# Designing a nanobody against an integrase DNA-binding domain

This site poses a problem of mixed chemistry: leucines and alanines lie among glutamates, arginines and lysines on a helical surface, so a binder must cover nonpolar patches while accommodating charges of both signs. The target is an integrase DNA-binding domain-containing protein from Sphingomonadales, possibly just one domain of it.

Target sequence: MPLKELEVRYASRRSKDYKLGDGGGLYLLVRPTGSRLWRMKYRFDGKEKLLSFGRYPEVTLAEARLRRAEAKLALARGEDPGPRAAVL

Starting nanobody: QVQLQESGGGLVQAGGSLRLSCTTSGFTSSSSVISWFRQAPGEEREFVGAISWSGGNTDYADSVKGRFTISRDNAKNTFYLQMNSLKTEDTAVYYCARRLFRGLGSYLTVWGQGTQVTVSS

Modelled complex:
């Protein structure tokens, strides 16, 4: 099920890491420190890979979903959405 | 700088259709994505769909698949959201958005002002 803002906002720390999924490989990682980190799991060239989108609340749920959309469309083009070097 | 402007909102009866436009200006990149979001009163912004800048790839939220279509007119830097078989649940302010690379690995998200869509029964 897609996350609701209240679930993200009130995701409290536990003794171990846990994840709240939003679908399409996007999830919120909640660390024991209380840090809430946006991550996206995906596959490329037969390998499972991971994107980091940054920390909630600096990166909102809407912004994380926008980044997921970008990553999914890159994958549809056959491109790895992983970190890109600046193009000069 | 880059700006986004939505238009085409209005009042429509359930089962009807409406087409929204998103006009963008400023710097563009072939790897850019234009996204549509919507926000109902008292709710957070919900992803609706996205299209690659080239127009060749799209993605949609499950709640709108088969009813909404995103397309592009390259000549005018305009993107469309065609909404068919509208439901009262589709009532919201609709926004288009894009991310701009700002250098040093950082991005800025740019939102339009929004256009109201109201679906009456």
């Amino acid at each position: 099920m897609p996350l609701k803002e209240l679930e993200v906002r009130y995701a409290s720390r536990r003794s171990k890491d846990y994840k709240l999924g939003d679908g399409g490989g996007l999830y919120l990682l909640v660390r024991p420190t209380g840090s809430r980190l946006w991550r996206m799991k995906y596959r490329f060239d037969g390998k499972e890979k991971l994107l980091s989108f940054g920390r909630y609340p600096e990166v909102t749920l809407a912004e994380a979903r926008l980044r997921r959309a970008e990553a999914k469309l890159a994958l549809a083009r056959g491109e790895d959405p992983g970190p890109r070097a600046a193009v000069l | 700088q880059v700006q986004l402007q939505e238009s085409g909102g209005g009042l429509v009866q359930a089962g009807g259709s409406l087409r929204l436009s998103c006009t963008t200006s400023g710097f563009t990149s072939s790897s850019s994505v234009i996204s549509w979001f919507r926000q109902a009163p008292g709710e957070e912004r919900e992803f609706v769909g996205a299209i690659s800048w080239s127009g060749g790839n799209t993605d949609y939220a499950d709640s709108v698949k088969g009813r909404f279509t995103i397309s592009r007119d390259n000549a005018k830097n305009t993107f469309y959201l065609q909404m068919n078989s509208l439901k009262t649940e589709d009532t919201a302010v609709y926004y288009c958005a894009r991310r701009l690379f700002r250098g040093l690995g950082s991005y800025l998200t740019v939102w339009g002002q929004g256009t109201q869509v109201t679906v009456s029964s």

Numbering is sequential along each chain and follows no antibody scheme. All structures here, and every gain, loss or neutral effect, are computed estimates rather than measurements.

Initially, the binder's framework aromatics F37, F47 and W111 cover target A62, R65, L66 and A69. Binder D59 pairs with target K72, and all three CDR loops make contact. Each change is made to the best design so far, called the parent sequence, and judged against it.

1. F101A, in CDR3, leaves predicted binding about the same. The phenylalanine rests against target A86, whereas alanine finds no lasting partner, which suggests that this contact contributes little. The parent sequence keeps F101.

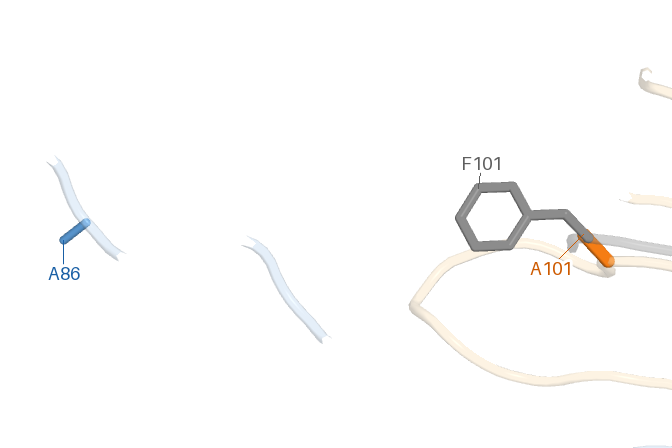
F101A near target A86, with the old side chain in gray, the new one in orange and the target in blue. Each close-up shows one of several predicted models, with close polar atoms joined by dashes; the text counts only contacts that most of the models share.

2. R99K, also in CDR3, makes predicted binding much weaker and is dropped. The arginine lies against target L66, R67 and E70, forming a salt bridge with E70 despite the nearby positive charge of R67. With lysine, the binder cannot be placed reliably. Charge is conserved, so arginine's reach or its flat, hydrogen-bonding guanidinium group probably matters.

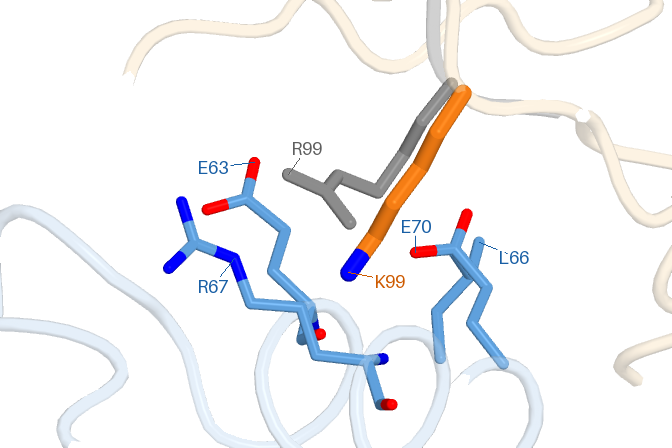
R99K laid onto the parent's pose, with target E63, L66, R67 and E70.

3. R99W is computed to be strongly unfavorable, and R99 stays. No trustworthy pose emerges. Tryptophan offers ample surface for target L66, but it cannot replace the salt bridge to E70, and its rigid ring may fit poorly where a slender chain lay.

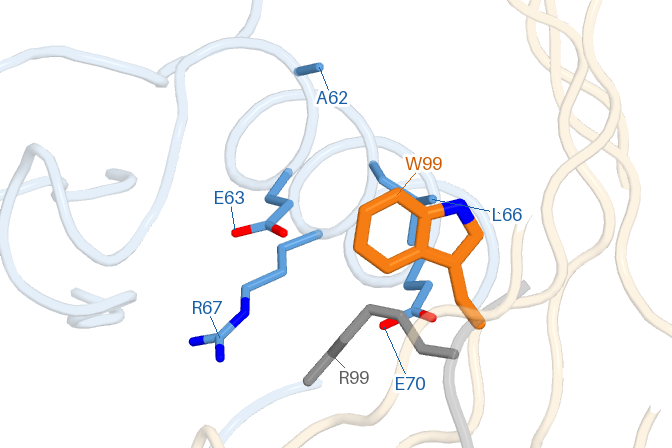
R99W superimposed on the parent's pose, beside target A62, E63, L66, R67 and E70.

4. For S35P, in CDR1, the predicted effect is neutral. Serine only grazes target L66, while proline packs against it, and binder R99 gains a salt bridge to target E63. These extra contacts bring no evident benefit, so the change is not carried forward.

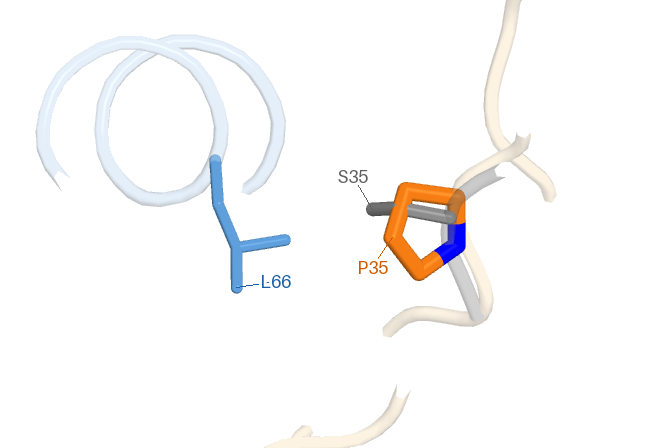
S35P beside target L66.

5. S31I, in CDR1, is expected to hurt and is set aside. Serine makes marginal contact with target R77, and the isoleucine design has no dependable pose. A branched hydrocarbon may be ill suited to this polar edge of the site.

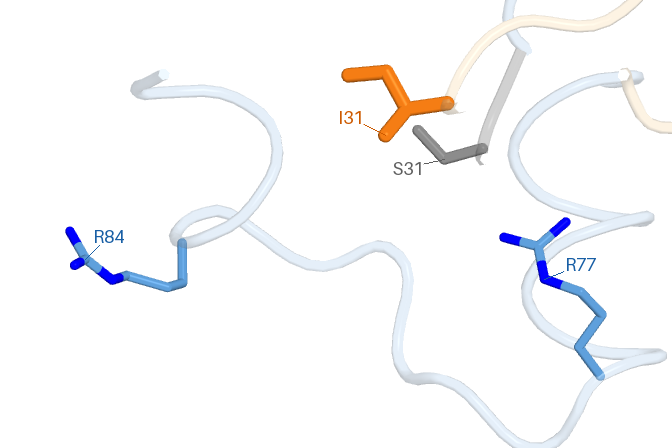
S31I with target R77 and R84.

6. With V33K, in CDR1, predicted binding is much weaker, so valine remains. It sits against target E70 and L73, whereas lysine leaves the binding geometry uncertain. Lysine could in principle pair with E70, but the space probably cannot accommodate a long, charged chain.

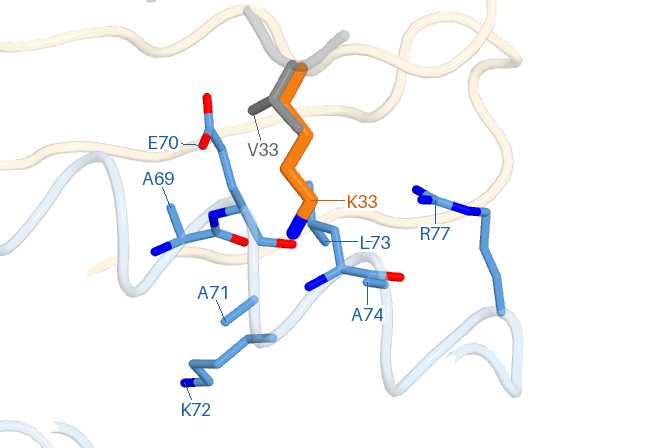
V33K laid onto the parent's pose, among target residues including E70, L73 and R77.

7. F101L is computed to make no appreciable difference and is not adopted. Like alanine, leucine loses the steady contact with target A86, reinforcing the inference that this position carries little of the interface.

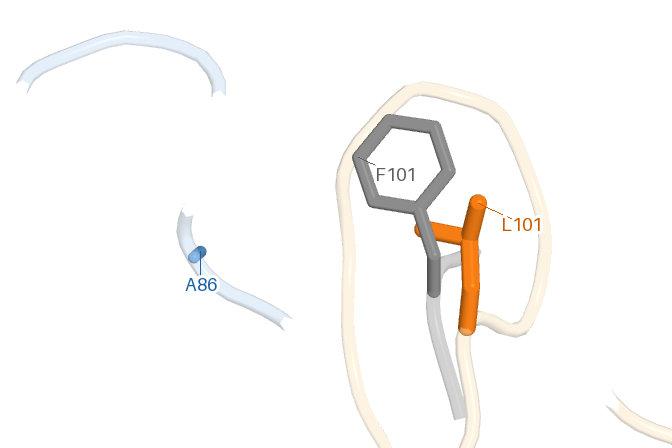
F101L near target A86.

8. The predicted effect of T109H, in CDR3, is strongly negative, and threonine is retained. It just brushes target E63 and L66, yet the histidine design cannot be positioned with confidence. There may be too little room here for a ring.

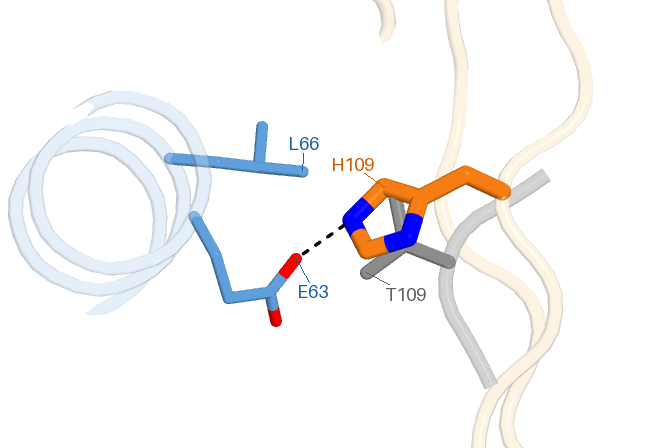
T109H with target E63 and L66.

9. V33P makes predicted binding stronger and becomes the parent sequence. Proline keeps valine's contacts with target E70 and L73, while binder R99 adds a salt bridge to target E63. That bridge also appears in the neutral S35P design, so it is unlikely to be the whole explanation. Proline may also hold CDR1 in a suitable shape.

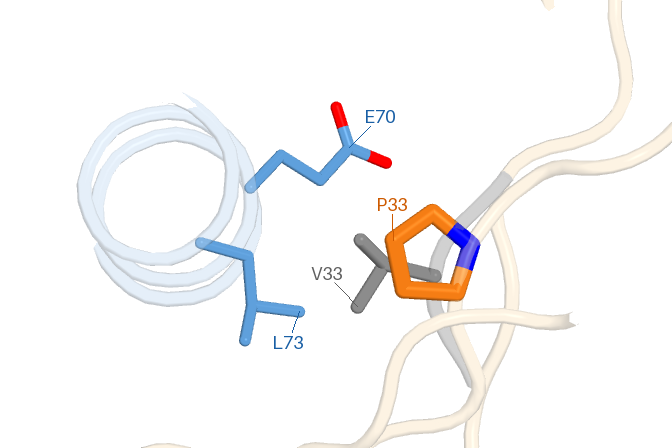
V33P against target E70 and L73.

10. P33A is computed to be unfavorable, so proline stays. Alanine scarcely reaches target E70 and L73, both of which proline packs against. Taken with valine and lysine, this suggests a need for a compact side chain that still fills the space.

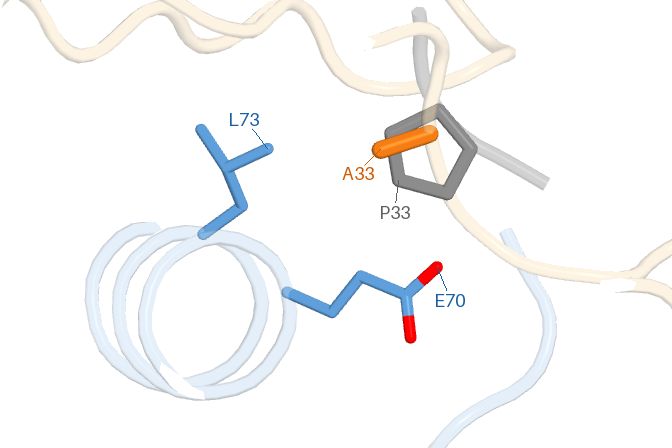
P33A with target E70 and L73.

11. R99H is expected to hurt considerably and is discarded. The arginine now bridges both target E63 and E70 while lying along L66 and R67, and histidine yields no reliable pose. Being shorter and mostly uncharged, it presumably cannot serve both carboxylates.

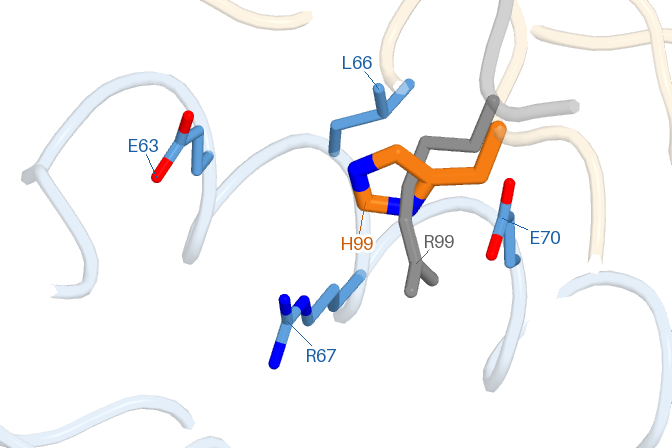
R99H among target E63, L66, R67 and E70.

12. R99K, now in the P33 background, again makes predicted binding far weaker, and the parent sequence stands. The arrangement with salt bridges to target E63 and E70 gives way to an uncertain one. A single ammonium group appears to be a poor substitute for the broader guanidinium.

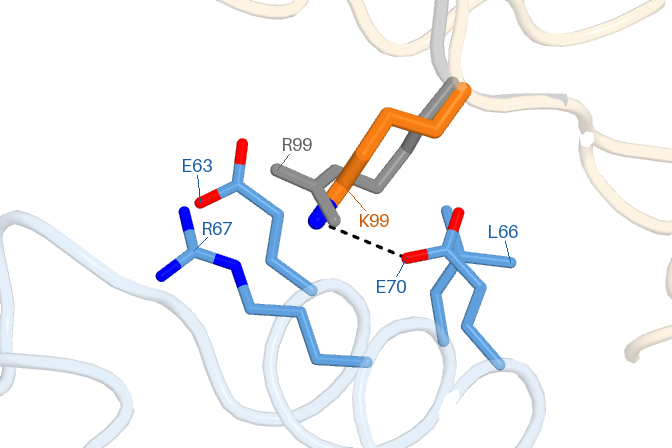
R99K with target E63, L66, R67 and E70.

13. R99Q has a strongly negative predicted effect and is not kept. Glutamine can donate hydrogen bonds but has no charge for target E63 and E70, and the complex is poorly defined. The replacements together suggest that arginine's length, shape and charge are needed in combination.

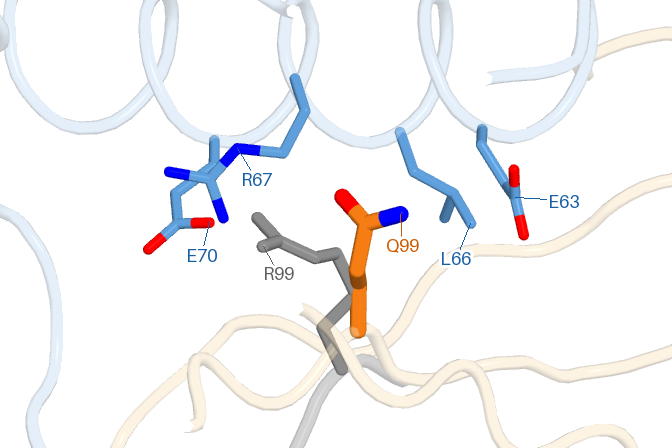
R99Q beside target E63, L66, R67 and E70.

14. T109R is computed to be highly unfavorable, so T109 remains. In this parent sequence, threonine hydrogen-bonds to target E63. Arginine might seem a natural partner for that glutamate, but no convincing pose results. As with histidine, excess bulk is a plausible cause.

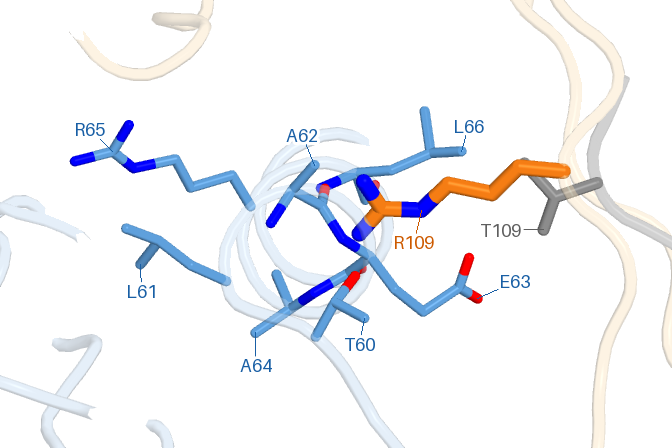
T109R laid onto the parent's pose, with target residues T60 through L66.

15. S31R is expected to help and joins P33 in the parent sequence. Neither serine nor arginine holds a steady target contact in this background, so the contacts do not explain the gain. A preference for polar side chains would fit the isoleucine result, but remains a guess.

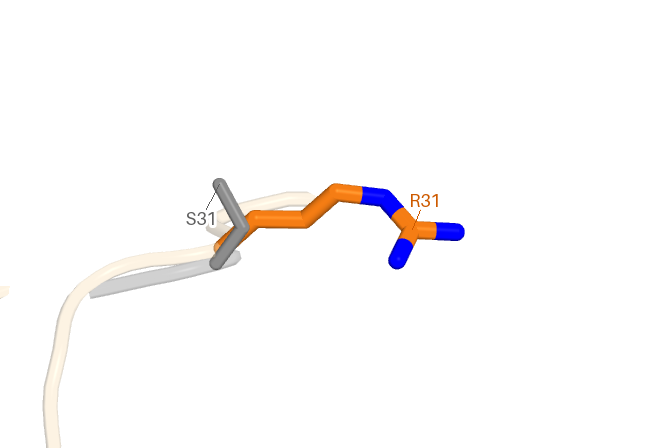
S31R, with no target residue near enough to be drawn.

16. With I51W, in CDR2, predicted binding is much weaker, and the change is dropped. Isoleucine lightly touches target L73, while the tryptophan design has no well-defined placement. The large indole may disturb the nanobody's own packing or crowd the target helix.

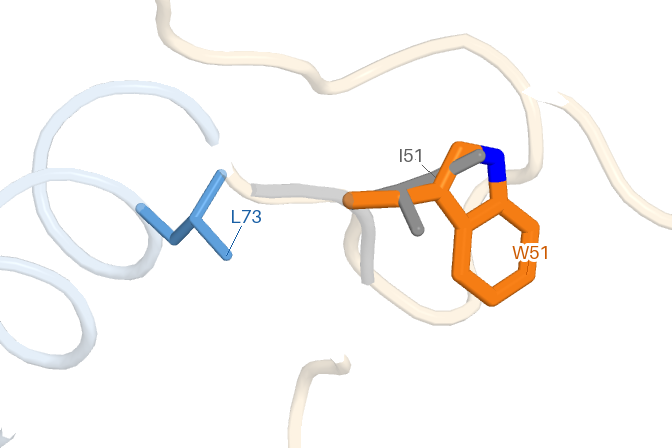
I51W superimposed on the parent's pose, near target L73.

17. The predicted effect of S52G, in CDR2, is strongly negative, leaving the parent sequence as it is. Serine and glycine both only skim target L73, but binder A97 loses its packing against target L66. Removing the side chain may loosen the loop and shift how the binder sits.

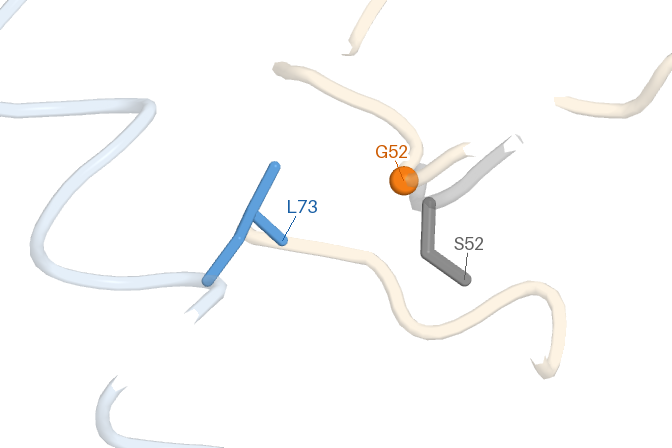
S52G beside target L73.

18. S52T is computed to be favorable and is carried forward. Where serine hardly meets target L73, threonine packs against both L73 and R77. Its added methyl group probably fills a small gap while preserving the hydroxyl, consistent with the trend from glycine through serine to threonine.

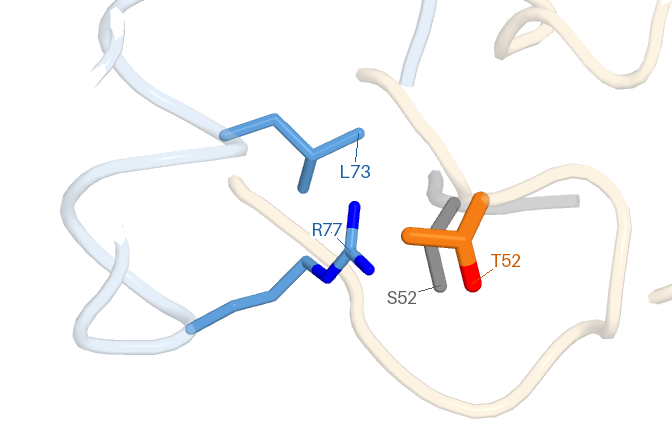
S52T with target L73 and R77.

The best design overall is S31R/V33P/S52T. Its predicted binding is much stronger than that of the starting nanobody, although confidence in the modelled interface is only moderate.

Final sequence: QVQLQESGGGLVQAGGSLRLSCTTSGFTSSRSPISWFRQAPGEEREFVGAITWSGGNTDYADSVKGRFTISRDNAKNTFYLQMNSLKTEDTAVYYCARRLFRGLGSYLTVWGQGTQVTVSS

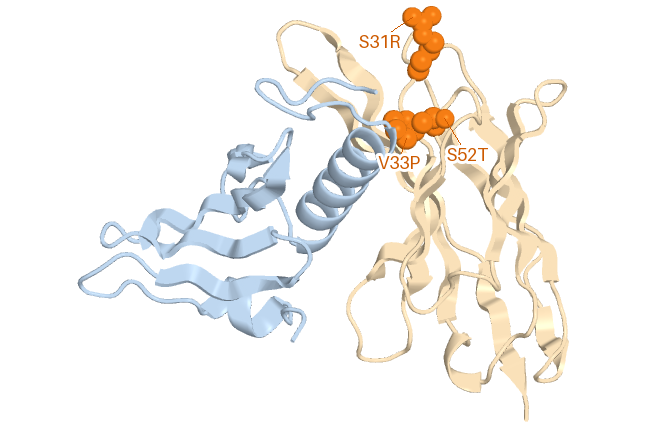
The final complex, with the target in pale blue, the binder in pale orange and the S31R/V33P/S52T side chains as orange spheres.

Against this target, the predictions favor a binder anchored by R99, which pairs with target E63 and E70 and lies along L66 and R67. Nearby, they favor the small, hydrogen-bonding T109 facing target E63. Around target L73, the preference is for compact, close-fitting side chains, namely binder P33 and T52, the latter also reaching target R77. Arginine is favored at binder position 31 without an evident partner, while position 101 tolerates alanine or leucine.

Several other contacts support the model but are not tested by any change. Binder F37, F47, A97 and W111 cover target A62, R65, L66 and A69, and binder E43 and D59 form salt bridges with target K4 and K72, respectively. The predictions argue against replacing binder R99, even with lysine, against bulky residues at 51 or 109, and against lysine at 33 or isoleucine at 31. They also disfavor trimming 33 to alanine or 52 to glycine, where a modest side chain appears to fit the helix best.